Mutations in a helical minibinder against a Hymenobacter STAS/SEC14 domain-containing protein

The starting design is a 63-residue minibinder that lays two helices against a STAS/SEC14 domain-containing protein from Hymenobacter. Every structure and binding outcome described here is computed rather than measured.

Target sequence: MQPHYLSAPGSPNYCQLLYDTDRQWLRVTWQGFVGPEQAREGALAGLQMLQQLHCAYLLNDNSRLEGPWFDSLFWLSHEWGPAAAQAGLRFVAHVAQAQTLVTAYTPTPAHQIFKQFEIQIFDESAEAVEWLSTCQAQEQ

Starting design: MTSDEYYERIKEENRPELERLKAEYLAEGSPARRAARAFIVLEFIARLVRELEEAEEEERRRR

Structure prediction before any mutation:
């Protein structure tokens, strides 16, 4: 399996998409400064993969993301969320932007923004991986 | 009015306030205060989501 990279002028490899065949989930990793158009493009690429794979599990990793990450959330809730749930997405592990302390404050608003699937927010990738693995074991 | 038309109206009507809250987040240098600013932005967006849901529900109640 090979990762797919999205790039833009001034933002090389801003989004990496990888289907992990061993773990059976989609991993989307963001890095650098990502503007609204790039966020939309990466989200749509991820949605296309979810639709092709009917994958129930997503690990979204913002740990290397720089700058604000809010620009697309209203659009995501309106367009992306319902379409992803229709494709079979049920669990999203979100790794927060590094050193933001976002996990102390964000769980309630995230659940209010995305109601079509279960979303949990983590400070580190290892915690996200462990949680998704637990979700898979309980669904078996 | 369609769901997409409500979405665009709510987005446009609230863009100045969302941009202001984002600017305040970007200007905050303290990690703890920045986290509090992020919460404020997320709560604002959650309110927009609720506003859209209410508009859609009211539209479904029309005869």

Binder residues Y7, I10, K11, I45, L48, V49 and L52 gather around target F74, while binder Y25, A38, V41 and L42 meet target F70. The second helix also reaches target Y105, P109 and I113. Binder K22 and E53 form salt bridges with target D71 and K115, respectively. Each step mutates the template, meaning the best design so far, and is compared with it.

Step 1 changes K to E at position 11 and F to K at position 39. In the first helix K11 rests on target F74, and in the second F39 lies against target Y105 and P109. Predicted binding is improved, and both mutations enter the template. E11 still meets F74, while K39 only grazes target A104, T106 and P107. The contacts do not explain the gain, and neither mutation can be credited alone.

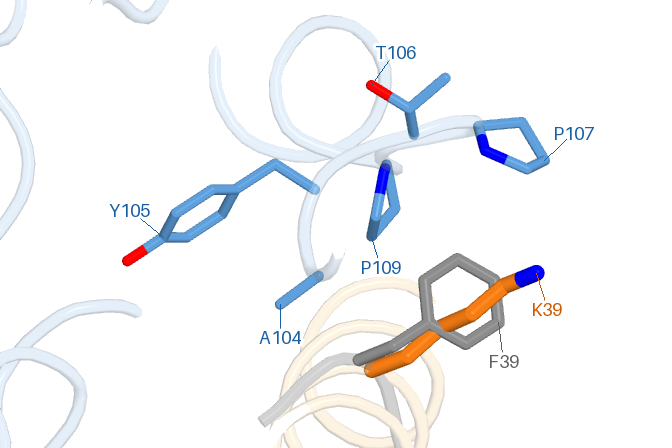
F to K at position 39, with the old side chain gray, the new one orange and target A104, Y105, T106, P107 and P109 blue. The close-ups each come from a single predicted structure, whose polar contacts are dashed; a bond that most other predictions lack is treated as absent in the text.

Step 2 changes A to W at position 46, where the alanine on the second helix lightly touches target P109, Q112 and I113. The mutation is predicted to weaken binding greatly and is dropped. W46 does press against Q112 and I113, but its large ring may keep the rest of the helix from settling closely.

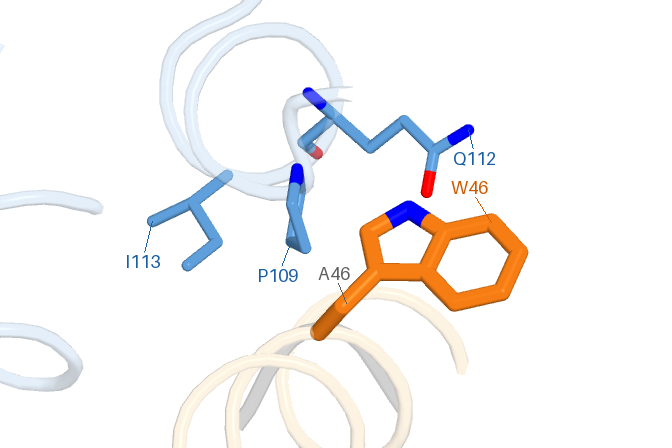
A to W at position 46, beside target P109, Q112 and I113.

Step 3 combines Y to F at position 7, I to Y at position 10 and L to I at position 48. All three original residues contact target F74, and Y7 also meets target W75 and H78. Predicted binding is sharply reduced, so the template stands. The variant cannot be placed reliably on the target, which suggests that the fit around F74 depends on shape as well as hydrophobicity.

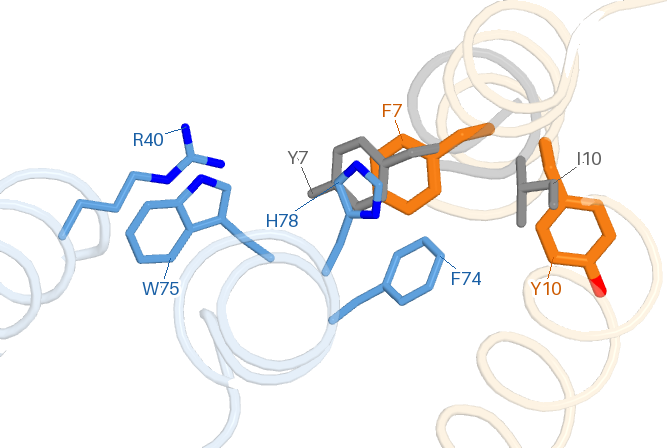
Y to F at position 7 and I to Y at position 10, overlaid on the template pose near target F74, W75 and H78.

Step 4 changes L to G at position 48, V to L at position 49 and L to M at position 52. These second-helix residues share target F74, with V49 also reaching target I113 and L52 target H78. The variant is expected to be a much weaker binder and is discarded. Its placement is uncertain. Glycine removes a side chain and tends to destabilize helices, a plausible but unisolated cause.

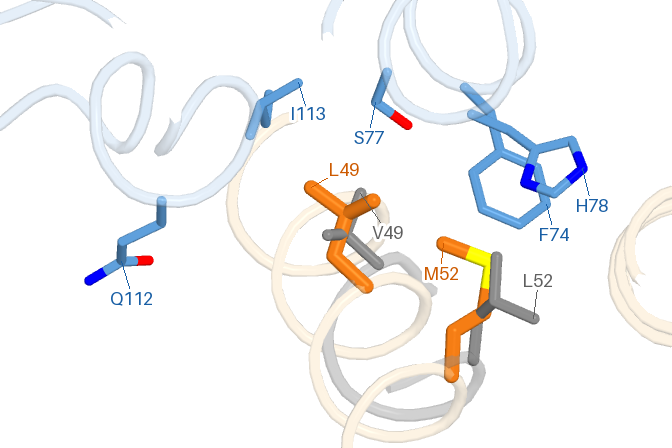
V to L at position 49 and L to M at position 52, overlaid on the template pose near target F74, H78 and I113.

Step 5 changes E to K at position 56, late in the second helix, where the glutamate just brushes target H78. Predicted binding is essentially unchanged, and the template is kept. K56 makes no lasting target contact, so the position is probably too peripheral for its charge to matter much.

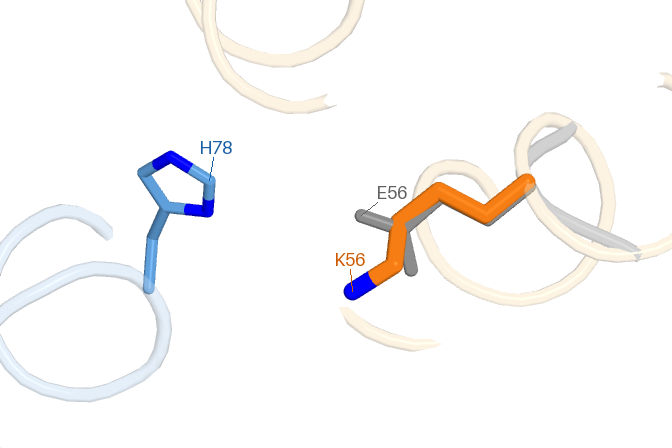
E to K at position 56, with target H78.

Step 6 changes L to E at position 52, whose leucine lies against target F74 and H78. Predicted binding stays about the same, and the mutation is not adopted. E52 keeps both contacts and hydrogen-bonds to H78, while binder K39 gains a hydrogen bond to the backbone of target T106. These bonds may merely offset the cost of putting a charge beside a nonpolar ring.

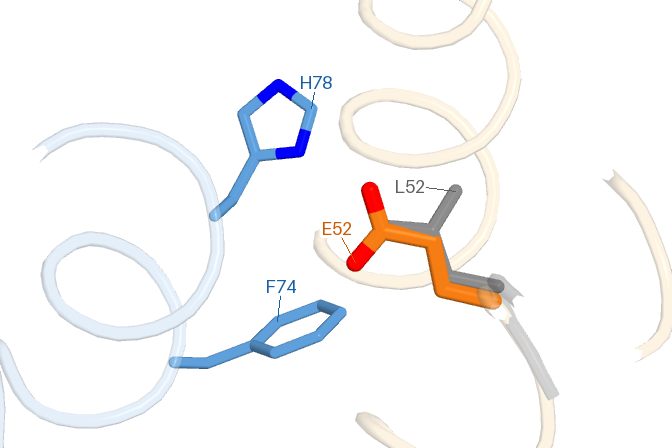
L to E at position 52, beside target F74 and H78.

Step 7 brings together V to S at position 41, L to F at position 48 and V to L at position 49. V41 touches target F70, L48 and V49 touch target F74, and V49 also meets target I113. The set is predicted to weaken binding severely and is dropped. No dependable bound arrangement emerges. Lost nonpolar contact at F70 and crowding at F74 could both contribute.

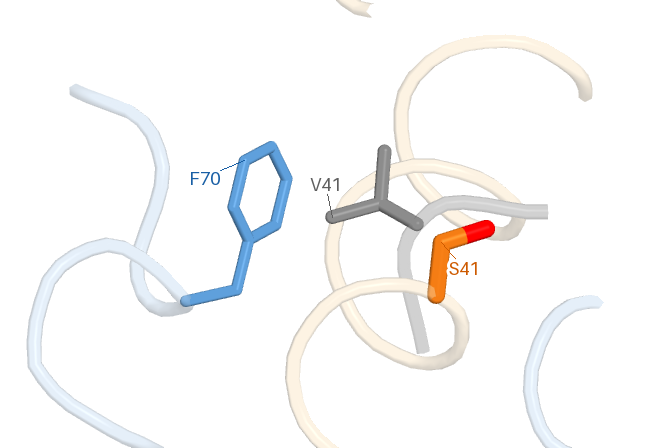
V to S at position 41, overlaid on the template pose beside target F70.

Step 8 changes S to F at position 3, K to L at position 22 and I to V at position 45. S3 skims target H78, K22 contacts target F70 and pairs with D71, and I45 sits among target L73, F74 and I113. Predicted binding is greatly reduced, leaving the template in place. The new contacts are uncertain, but leucine cannot form the salt bridge, and the shorter valine may leave a gap.

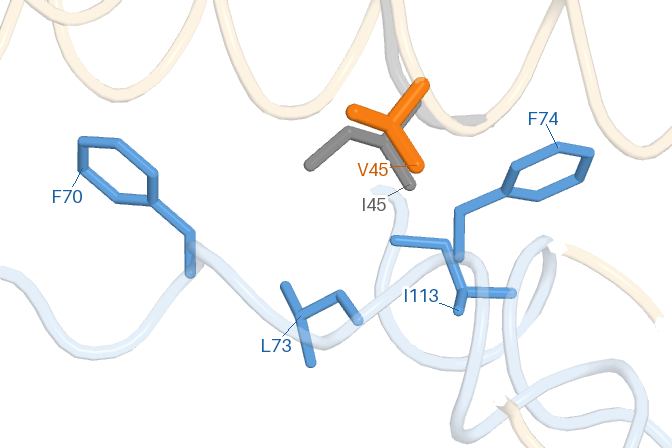
I to V at position 45, overlaid on the template pose among target F70, L73, F74 and I113.

Step 9 changes Y to F at position 25 and E to Q at positions 53 and 56. Y25 in the first helix rests on target F70, E53 pairs with target K115, and E56 grazes target H78. The result is expected to be a far weaker binder and is set aside. With no trustworthy model of the complex, the lost hydroxyl and lost charge pairing are only candidate causes.

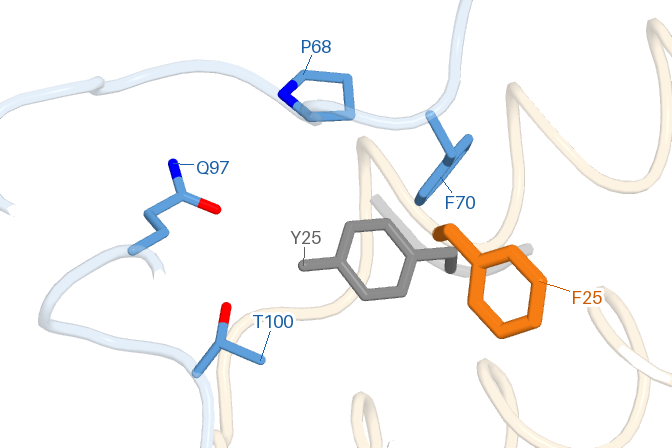
Y to F at position 25, overlaid on the template pose near target P68, F70, Q97 and T100.

Step 10 combines E to F at position 11, Y to Q at position 25 and E to I at position 43. The original residues contact target F74, F70 and, faintly, P109, respectively. Predicted binding is much reduced, and none of the mutations is kept. The binder finds no well-defined position. Losing the aromatic ring beside F70 may matter, although the other mutations could also be responsible.

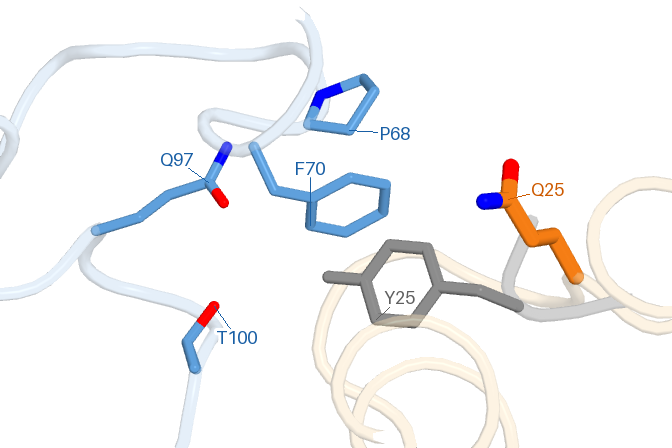
Y to Q at position 25, overlaid on the template pose near target P68, F70, Q97 and T100.

Step 11 changes E to L at position 53, where the glutamate lies along target K115 and forms a salt bridge with it. This is predicted to weaken binding, so E53 stays. L53 still touches K115 but cannot pair with its charge, which suggests that the electrostatic attraction is the useful part of this contact.

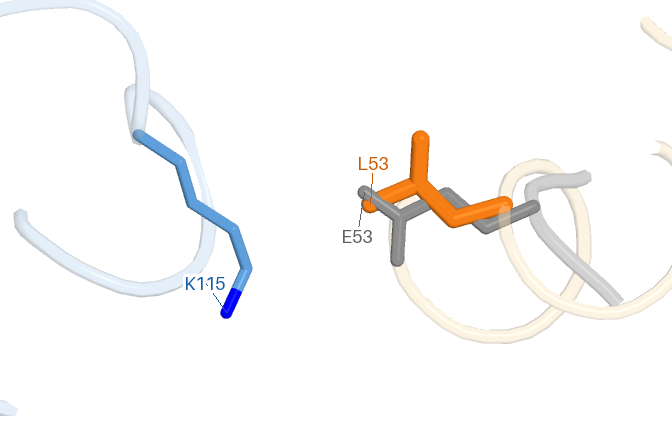
E to L at position 53, beside target K115.

Step 12 changes I to V at position 40, a second-helix site with no persistent target contact. The variant is expected to be a stronger binder and becomes the template. V40 also stays clear of the target, but nearby binder A38 now rests on target W69. The smaller side chain may act indirectly, by letting the helix settle a little differently.

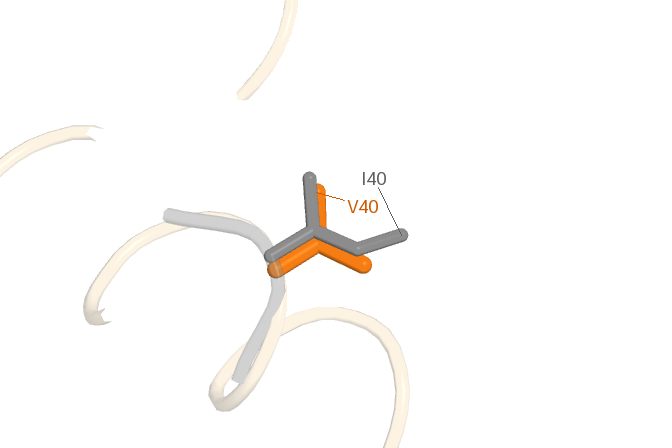
I to V at position 40, with no target residue near enough to be drawn.

Step 13 changes S to Y at position 3 and V to W at position 49. S3 lightly touches target H78, and V49 fits against target F74 and I113. The pair is predicted to weaken binding greatly and is discarded. The bound arrangement is unresolved, but tryptophan may be too large for the space that valine fills.

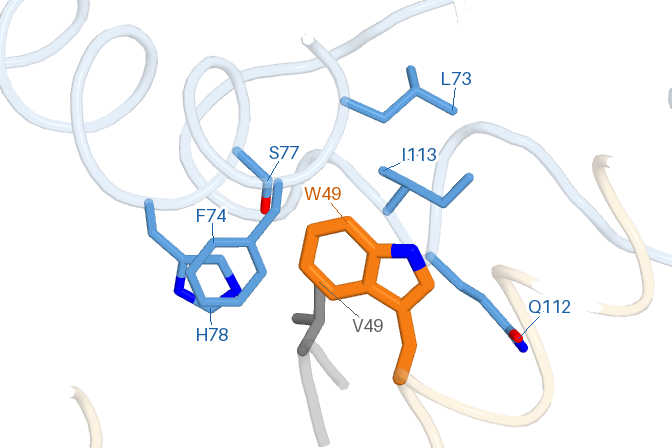
V to W at position 49, near target L73, F74, S77, H78, Q112 and I113.

Step 14 changes L to F at position 18, E to K at position 56 and R to Q at position 63. Neither L18 in the first helix nor R63 at the chain's end holds a target contact, and E56 only brushes target H78. Predicted binding is improved, and all three mutations join the template. F18 now lies against target F70 and D71, while K56 and Q63 make no lasting contact. Added aromatic packing is a plausible reason, particularly as K56 is neutral in step 5, but F18 is not tested alone.

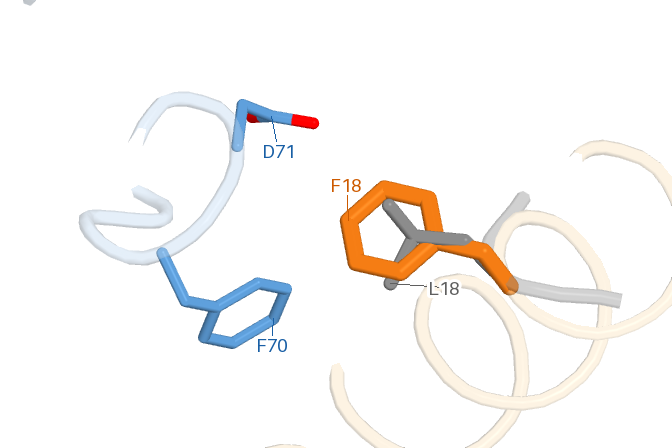
L to F at position 18, beside target F70 and D71.

Step 15 combines K to H at position 22, I to W at position 45 and V to N at position 49. K22 contacts target P68 and F70 and pairs with D71. I45 and V49 both meet target F74 and I113, with I45 also reaching target L73. Predicted binding is sharply reduced, and the template stands. The variant cannot be positioned with confidence. A lost salt bridge, excess bulk and a polar amide on a hydrophobic patch are all possible causes.

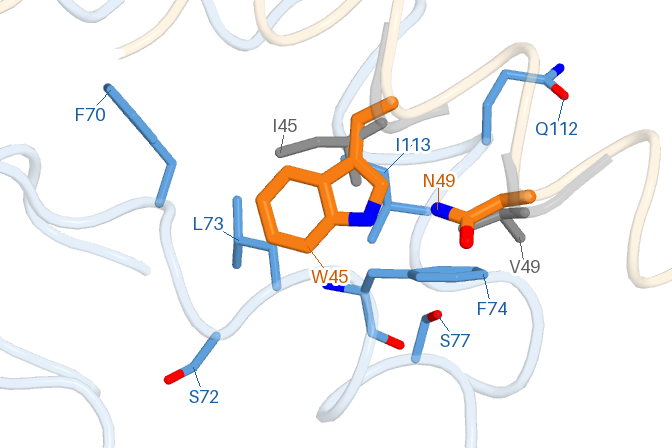
I to W at position 45 and V to N at position 49, overlaid on the template pose near target L73, F74 and I113.

Step 16 changes A to K at position 35 and V to I at position 49. Early in the second helix, A35 skims target T100, L101 and A104, while V49 sits against target F74 and I113. The variant is expected to be a much weaker binder and is not kept. K35 meets L101, I49 adds target S77, and binder L42 gains target F70. However, binder K22 loses F70, and binder K39 loses both A104 and its hydrogen bond to the target T106 backbone. The larger side chains may shift the binder out of its seat.

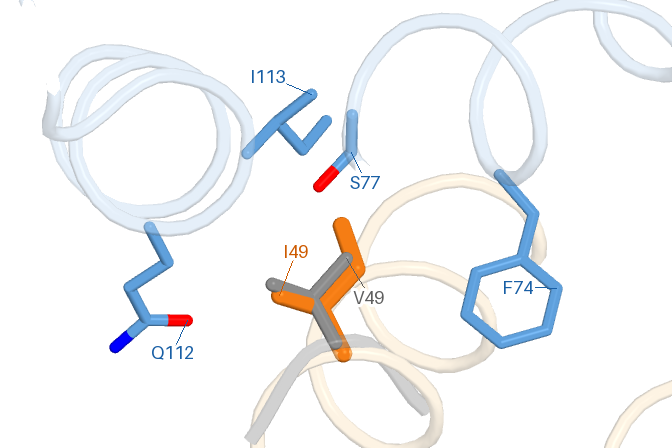
V to I at position 49, near target F74, S77, Q112 and I113.

The best design is the template from step 14: MTSDEYYERIEEENRPEFERLKAEYLAEGSPARRAARAKVVLEFIARLVRELEEAKEEERRRQ

It differs from the start by E11, F18, K39, V40, K56 and Q63. Its interface is modelled with confidence, and it is expected to be a far stronger binder than the starting design.

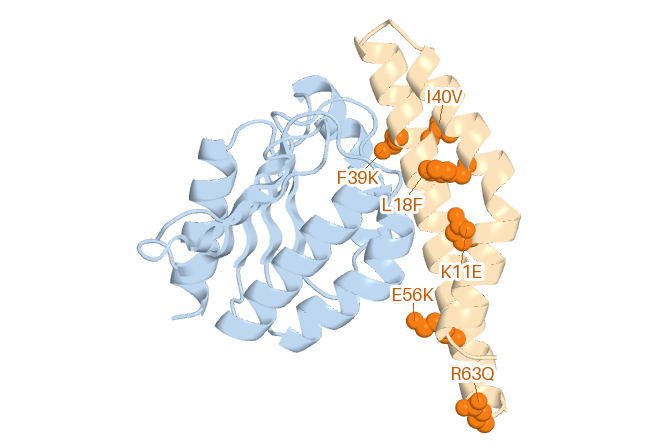
The whole final complex, with the target pale blue, the binder pale orange and side chains that differ from the start as orange spheres.

Against this target, the predictions favor closely fitted nonpolar side chains around target F70 and F74. Binder Y7, I10, I45, L48 and V49 carry the F74 patch, with I45 and V49 extending to target I113, whereas positions 11 and 52 accept glutamate. At F70, they favor aromatic residues at binder positions 18 and 25 and valine at 41. In the best design Y25 also hydrogen-bonds to target W69, against which binder A38 and L42 rest. Most of these preferences are inferred from combined mutations or modelled contacts.

Around this core, the favored polar contacts are binder K22 with target D71, binder K39 with the target T106 backbone, and binder D4 with target H78. Glutamate is preferred to leucine at position 53, although its salt bridge is not among the best design's contacts, and valine is preferred to isoleucine at 40, away from the interface. The predictions argue against tryptophan at 46 and for caution at binder Y7, I10, K22, Y25, V41, I45, L48 and V49. Every variant that alters one of these has greatly reduced predicted binding, though always in company with other mutations.